Researcher: What surface does this nanobody cover on its target, an SCP2 sterol-binding domain-containing protein from Bacilli?

Target sequence: MSAQEVLQKIVEKVNREPGEVQGMNVIYQFELSNQETHQVRLHHDQAAYTEGSPEKADCTLICSQENFIKLVEGKLNPTTAMMTGKLKIKGNLSLAVKLQSILKAYQ

Starting nanobody: EVQLVESGGGLVQPGGSLTLSCAASGFASSINAMAWYRQAPGKKRELVAFIYSSGIEFYMDSVKGRFTISRDNAKNSVYLQMNSLRAEDTAVYYCAAATPNSFQYSWGQGTLVTVSS

Structure prediction before any mutation:
Amino acid sequence: MSAQEVLQKIVEKVNREPGEVQGMNVIYQFELSNQETHQVRLHHDQAAYTEGSPEKADCTLICSQENFIKLVEGKLNPTTAMMTGKLKIKGNLSLAVKLQSILKAYQ
Amino acid sequence: EVQLVESGGGLVQPGGSLTLSCAASGFASSINAMAWYRQAPGKKRELVAFIYSSGIEFYMDSVKGRFTISRDNAKNSVYLQMNSLRAEDTAVYYCAAATPNSFQYSWGQGTLVTVSS
Repeated sequence: MSAQEVLQKIVEKVNREPGEVQGMNVIYQFELSNQETHQVRLHHDQAAYTEGSPEKADCTLICSQENFIKLVEGKLNPTTAMMTGKLKIKGNLSLAVKLQSILKAYQ
Repeated sequence: EVQLVESGGGLVQPGGSLTLSCAASGFASSINAMAWYRQAPGKKRELVAFIYSSGIEFYMDSVKGRFTISRDNAKNSVYLQMNSLRAEDTAVYYCAAATPNSFQYSWGQGTLVTVSS
């Protein structure tokens, strides 16, 4: 399953039951090792997927496709990945930590 | 195995300052990142700040502008300068370290910070 397909499924789950993302107004960006870039916007209790980087992100996560899939599947803890160098962060750390709870809620 | 020893906790008044220290030993030269966490009574342990061996530092929003993390790679030590302390900063502060390819942190025993008038 591709990173795009994984993110689109998460967006669908969030839009079905947005409780974990209520009140958020942020853009997450994912930069993967194959030069793919993906954005997920959280706004007005909805999520939207966009390919590329059309907007300025509040939090950018940089990792391999393999580690990205592990993160989404709950097989790699985001905080541990940051500490061990498997995940690089740009922008707001609180949003990166919040992403951990979002991913756990919508597995 | 990495061993961590925290120090510098104590009682301080609101608006005051305190410096925490954490020294790593054992496999300390393989440490990729060090962090401070804290746990207030009845709450979950939460991340406060962390620093890579490269010197790149990150802060949670709750402490940004008030706390400064720094690192001495030669001594494998991390420090947390805490300024403008508030009652809600009262917690046991834990040092954590991670090595490459680790799935678990090494933790210290913690040092208590009490912010009280």

Modeller: It covers a largely helical patch, with the target's Thr79, Thr80, Met82 and Met83 in one stretch and Ile89, Asn92, Leu93, Ser94 and Val97 in the next. Numbering is sequential along each chain, without an antibody scheme. Every structure here is modelled, and every verdict on binding is a prediction from it, not a measurement.

Researcher: What happens with asparagine 32 to leucine, in the binder's CDR1?

Modeller: Asn32 hydrogen-bonds to the backbone of target Met83. The candidate is predicted to bind more weakly than the start. Leu32 rests against target Thr84. Elsewhere, binder Tyr37 and Leu47 gain contact with target Met83 and Thr79 respectively, while binder Phe58 leaves target Ile89. The new packing apparently cannot replace the hydrogen bond.

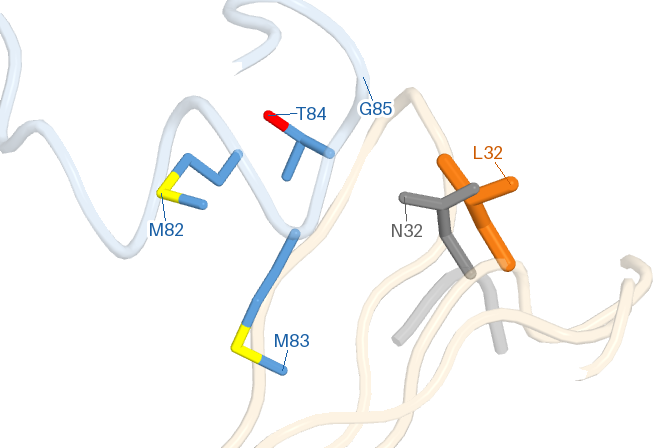
Asparagine 32 to leucine, with the old side chain gray, the new one orange, and target Met82, Met83, Thr84 and Gly85 blue. In every panel, a dashed line is a polar contact in that particular model; the text follows the consensus of the predictions, so the two can differ.

Researcher: And alanine 97 to glycine, in CDR3?

Modeller: Ala97 only grazes target Met83. Predicted binding is essentially unchanged, and alanine stays. Glycine is just as marginal a contact, so the methyl group seems to contribute little.

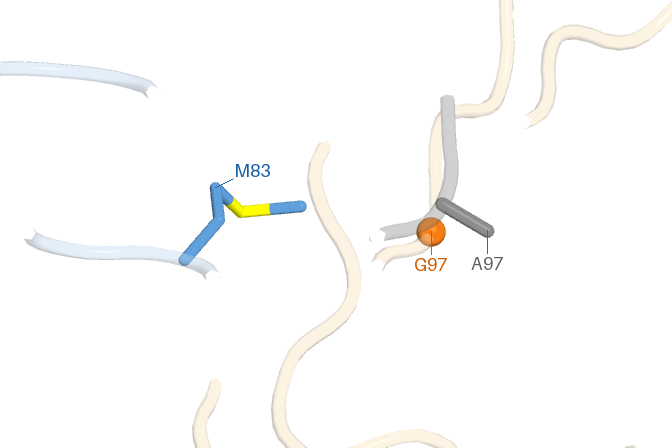
Alanine 97 to glycine, near target Met83.

Researcher: What about tyrosine 105 to leucine, in the same loop?

Modeller: Tyr105 hydrogen-bonds to the backbone of target Thr79 and Thr80, and lies against Thr80 and Met83. This substitution is predicted to impair binding severely. No reliable bound arrangement emerges, so there are no new contacts to inspect. Leucine's side chain cannot form hydrogen bonds, which may be the problem.

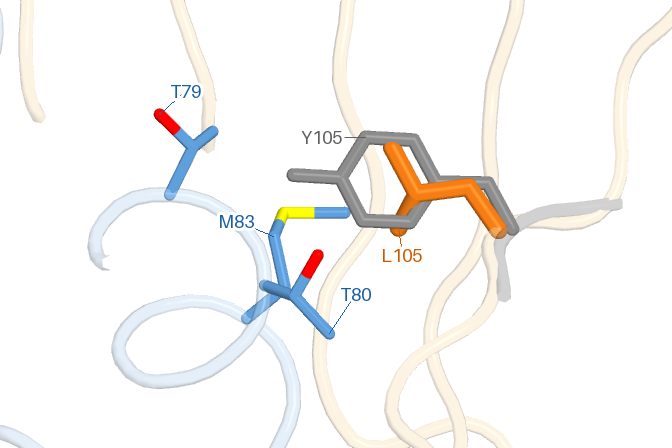
Tyrosine 105 to leucine, laid onto the earlier pose beside target Thr79, Thr80 and Met83.

Researcher: How does alanine 98 to tryptophan fare?

Modeller: Ala98, in CDR3, sits against target Met83. The candidate underperforms badly in silico and cannot be placed on the target with confidence. A bulky indole probably does not fit where a methyl group already meets the target.

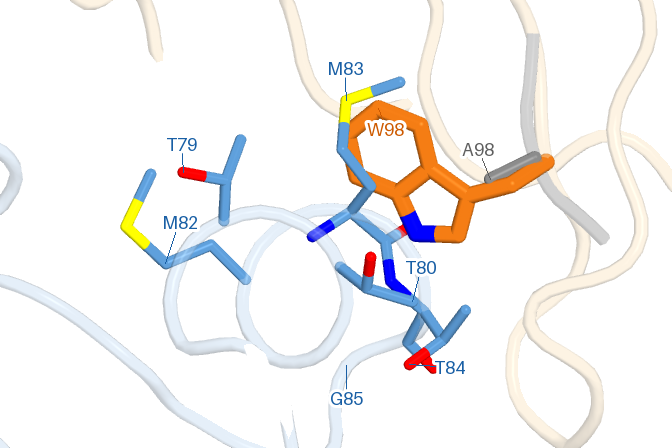
Alanine 98 to tryptophan, overlaid on the earlier pose near target Thr80, Met82, Met83 and Thr84.

Researcher: And alanine 98 to methionine?

Modeller: This replaces the same contact with target Met83. The candidate is predicted to bind far more weakly, with no dependable pose. Methionine is flexible and nonpolar, but still much longer than alanine, which suggests that space is the constraint.

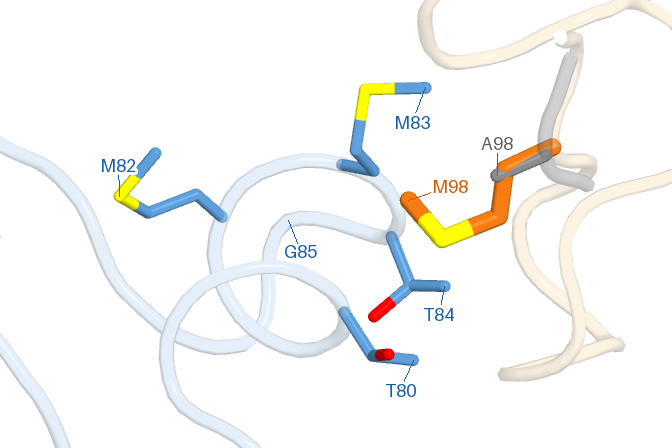
Alanine 98 to methionine, overlaid on the earlier pose near target Thr80, Met83 and Thr84.

Researcher: What does phenylalanine 50 to asparagine do in CDR2?

Modeller: Phe50 lies against target Met82, Met83 and Leu93. The substitution is predicted to impair binding greatly, and the binder's placement becomes uncertain. A small polar amide is probably a poor partner for those greasy side chains, since burying it costs its interactions with water.

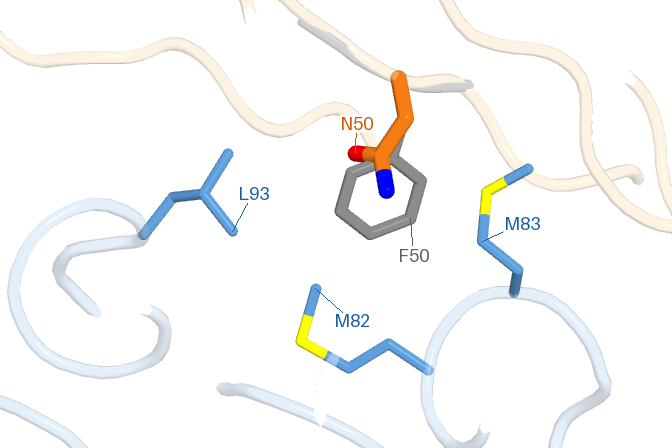
Phenylalanine 50 to asparagine, laid onto the earlier pose with target Met82, Met83 and Leu93.

Researcher: What about phenylalanine 103 to tyrosine, in CDR3?

Modeller: Phe103 scarcely reaches target Thr80. The candidate performs about the same in silico, so the start remains the best design so far. Tyr103 settles against target Leu76 and Lys86, but that extra contact brings no evident benefit.

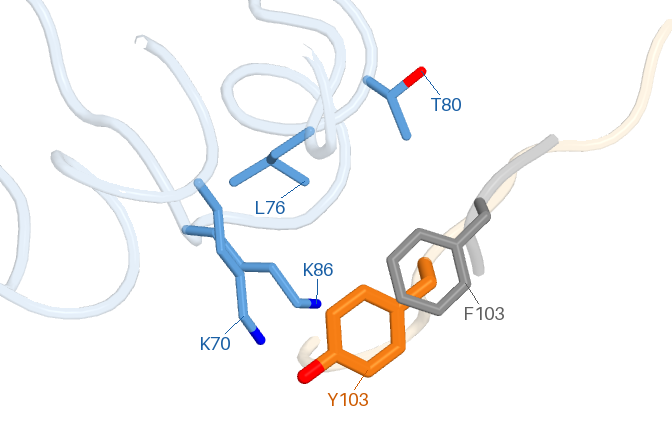
Phenylalanine 103 to tyrosine, with target Lys70, Leu76, Thr80 and Lys86.

Researcher: And tyrosine 105 to glutamine?

Modeller: The tyrosine bonds to the backbone of target Thr79 and Thr80 and leans on Thr80 and Met83. This candidate is predicted to bind much more tightly and becomes the best design so far. Gln105 hydrogen-bonds to target Thr80 and keeps the packing, while the backbone of binder Ser102 gains a hydrogen bond to target Lys86. Unlike leucine, glutamine retains a polar tip, and its slimmer shape may let CDR3 settle better than the ring does.

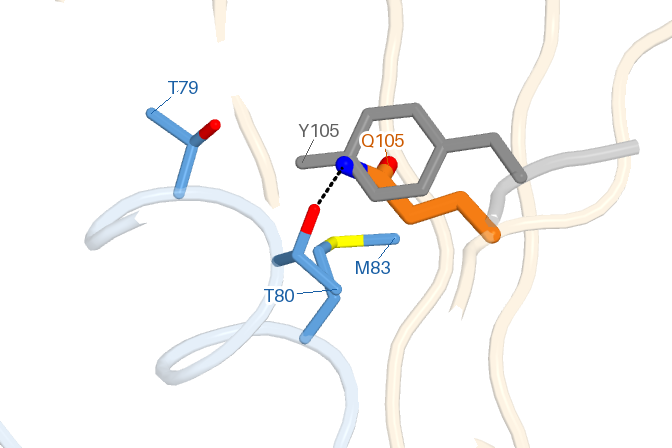
Tyrosine 105 to glutamine, with target Thr79, Thr80 and Met83.

Researcher: With Gln105 carried forward, what does threonine 99 to serine do?

Modeller: Thr99, in CDR3, only brushes target Thr84. Predicted binding holds level, and threonine stays. Serine touches just as lightly, so the missing methyl group probably matters little.

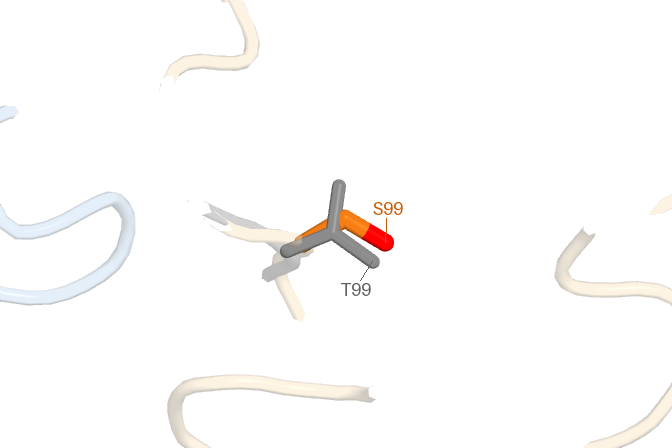
Threonine 99 to serine, with no target residue close enough to be drawn.

Researcher: How about asparagine 32 to tyrosine?

Modeller: Asn32 still hydrogen-bonds to the backbone of target Met83. The candidate underperforms in silico. Tyr32 spreads over target Met83, Thr84 and Gly85 but loses that bond. As with leucine, packing seems a poor exchange for a well-placed amide.

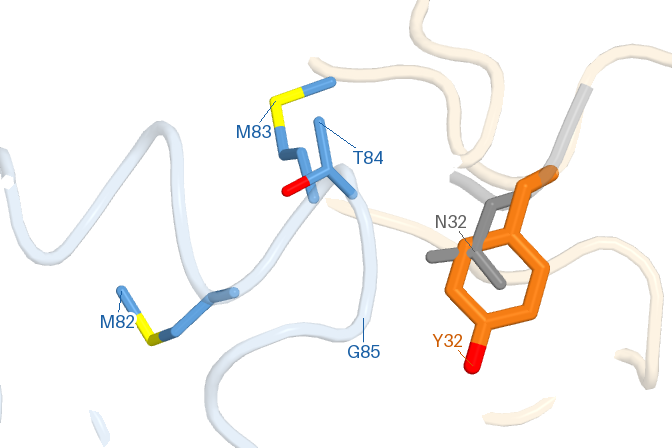
Asparagine 32 to tyrosine, with target Met82, Met83, Thr84 and Gly85.

Researcher: And alanine 96 to valine, at the base of CDR3?

Modeller: Ala96 makes only glancing contact with target Met83. The substitution is predicted to impair binding. Valine hardly touches Met83 either, but binder Ala98 loses contact with target Thr84, and the hydrogen bonds from binder Ser102 to target Lys86 and binder Gln105 to target Thr80 disappear. The branched side chain may shift the loop from its base.

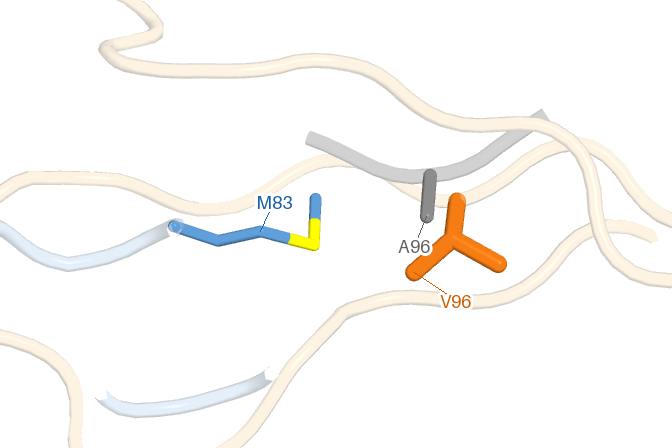
Alanine 96 to valine, near target Met83.

Researcher: What happens with alanine 33 to valine, in CDR1?

Modeller: Ala33 nestles against target Met83. The candidate is predicted to bind much more weakly, and no trustworthy complex emerges. There is probably too little room beside the methionine for valine's extra methyl groups.

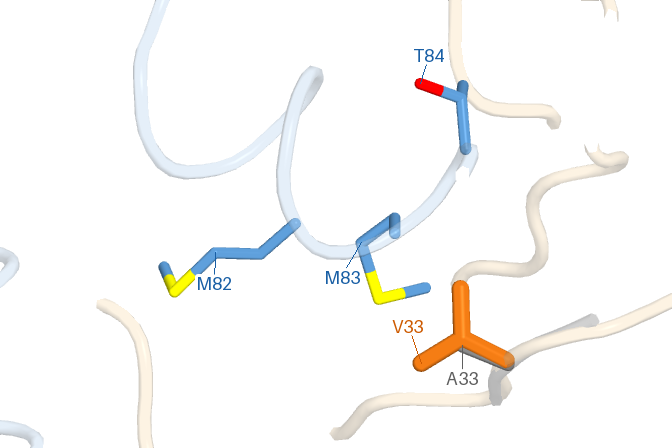
Alanine 33 to valine, laid onto the earlier pose with target Met82, Met83 and Thr84.

Researcher: What about alanine 98 to methionine, now that Gln105 is present?

Modeller: Here Ala98 contacts target Thr84 as well as Met83. The candidate underperforms by a wide margin in silico, again without a convincing pose. The change at binder position 105 does not appear to make room for a longer side chain.

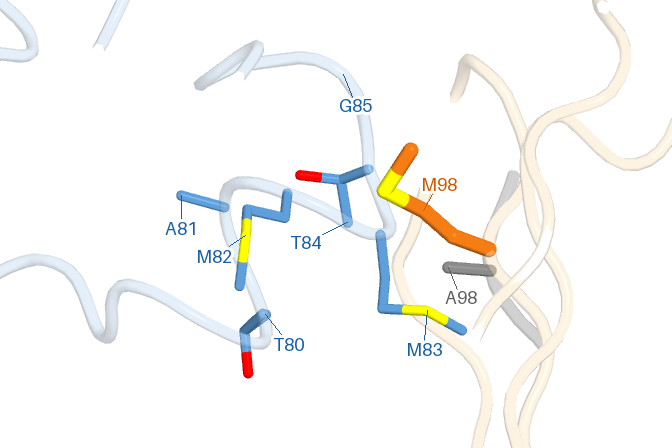
Alanine 98 to methionine, overlaid on the earlier pose near target Thr80, Ala81, Met83 and Thr84.

Researcher: And phenylalanine 50 to isoleucine?

Modeller: In the best design so far, Phe50 touches target Met82, Met83, Ile89 and Leu93. The substitution is predicted to improve binding and is carried forward. Ile50 packs against just Met82 and Met83, so the contacts alone do not explain the gain. Isoleucine keeps the nonpolar character that asparagine lacks, and may fit the methionines more comfortably than a flat ring.

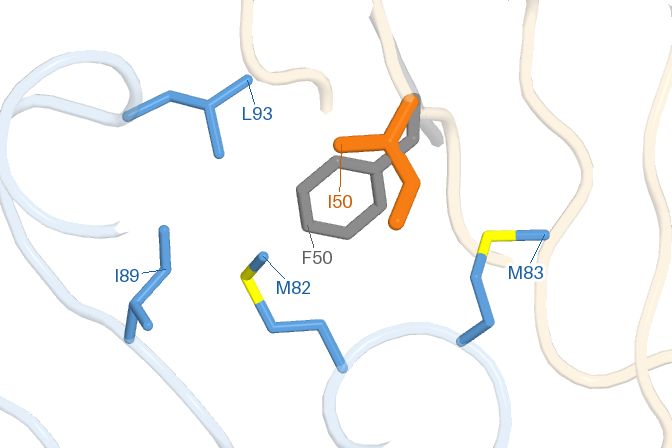
Phenylalanine 50 to isoleucine, with target Met82, Met83, Ile89 and Leu93.

Researcher: On that design, how does glutamine 105 to isoleucine fare?

Modeller: Gln105 hydrogen-bonds to target Thr80 and rests against Thr80 and Met83. The candidate is predicted to bind far more weakly and has no reliable placement. Isoleucine, like leucine, lacks the polar group that tyrosine and glutamine offer, suggesting that this position needs a side-chain hydrogen bond.

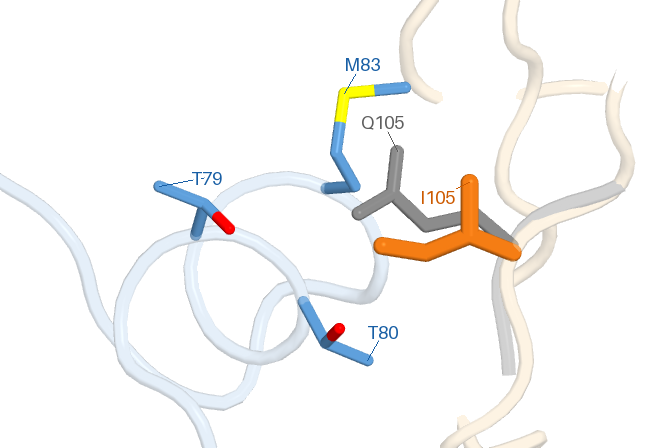
Glutamine 105 to isoleucine, laid onto the earlier pose with target Thr79, Thr80 and Met83.

Researcher: What about phenylalanine 103 to aspartate?

Modeller: Phe103 still only skims target Thr80. This candidate outperforms the best design so far in silico and takes its place. Asp103 forms a salt bridge with target Lys86. Tyrosine reaches the same lysine without benefit, so the complementary charge is the likely reason.

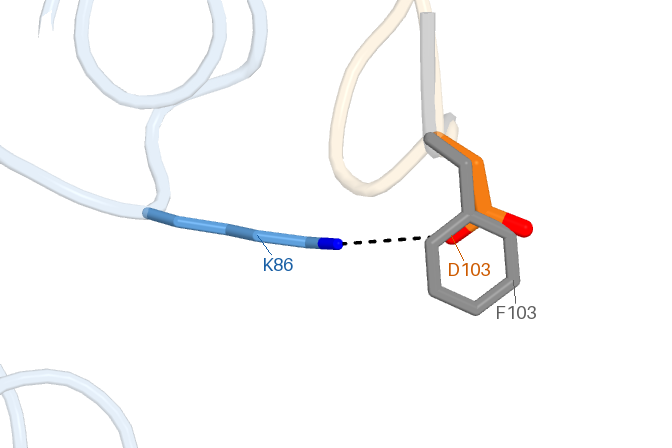
Phenylalanine 103 to aspartate, with target Lys86.

Researcher: And tyrosine 59 to tryptophan, in CDR2?

Modeller: Tyr59 has only faint contact with target Leu93. The substitution is predicted to impair binding. Trp59 is equally peripheral, so the contacts offer no explanation, though the larger ring might disturb its neighbours in the binder.

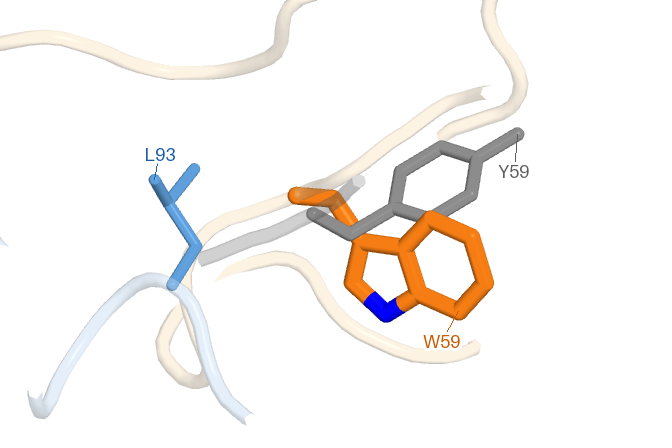
Tyrosine 59 to tryptophan, near target Leu93.

Researcher: What about tyrosine 59 to phenylalanine?

Modeller: Starting from that same light touch on target Leu93, predicted binding stays about the same, and tyrosine is retained. Phe59 also just grazes Leu93, and the hydroxyl seems dispensable.

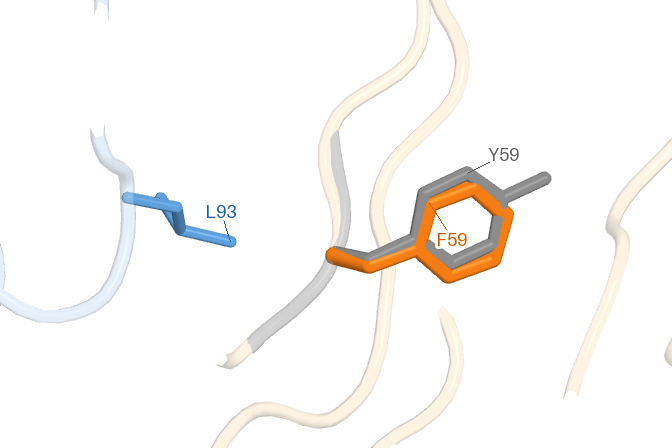
Tyrosine 59 to phenylalanine, near target Leu93.

Researcher: How does serine 102 to lysine do, in CDR3?

Modeller: Ser102 hydrogen-bonds through its backbone to target Lys86. The candidate comes out roughly even in silico and is not kept. Lys102 loses that bond and only brushes target Thr84 and Lys86, while binder Leu47 gains contact with target Thr79. The loss and gain may offset each other.

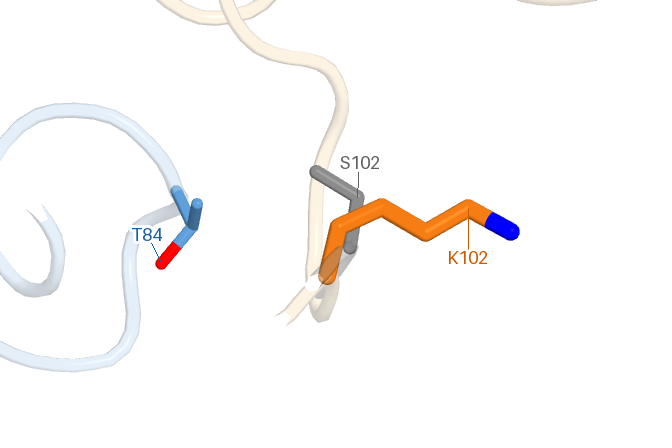
Serine 102 to lysine, near target Thr84.

Researcher: Which design is best overall?

Modeller: The one combining tyrosine 105 to glutamine, phenylalanine 50 to isoleucine and phenylalanine 103 to aspartate. It is predicted to bind much more tightly than the start, with a confidently modelled interface.

Its sequence: EVQLVESGGGLVQPGGSLTLSCAASGFASSINAMAWYRQAPGKKRELVAIIYSSGIEFYMDSVKGRFTISRDNAKNSVYLQMNSLRAEDTAVYYCAAATPNSDQQSWGQGTLVTVSS

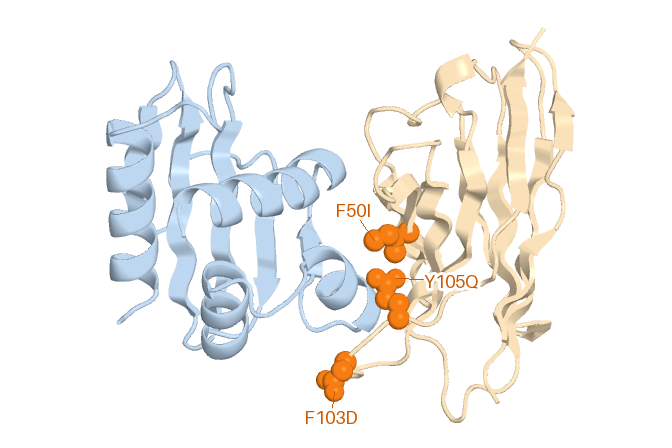
The whole final complex, with the target pale blue, the binder pale orange, and side chains that differ from the start as orange spheres.

Researcher: So what does this target want from a binder?

Modeller: The predictions favor a snug nonpolar seat for target Met83, lined by binder Ala33, Ala35, Ala98 and Ile50. Positions 33 and 98 do best kept small, and position 50 suits a hydrophobic side chain, with isoleucine ahead of phenylalanine.

Around that seat they favor specific polar partners: binder Asn32 for the backbone of target Met83, binder Gln105 for target Thr80, and a negative charge at binder position 103 for target Lys86.

The modelled interface also has binder Tyr52 bonding to the backbone of target Met82, and the backbone of binder Asn101 to that of target Thr84. Binder Leu47, Phe58 and Met60 cover target Leu93, and binder Asp61 bonds to target Asn92 and Ser94. Those binder positions, like Ala35, are not varied, so their preferences remain open.

The predictions argue against added bulk at binder positions 33, 96 and 98, tryptophan at 59, a small polar residue at 50, and trading the hydrogen bond at 32 or 105 for packing alone.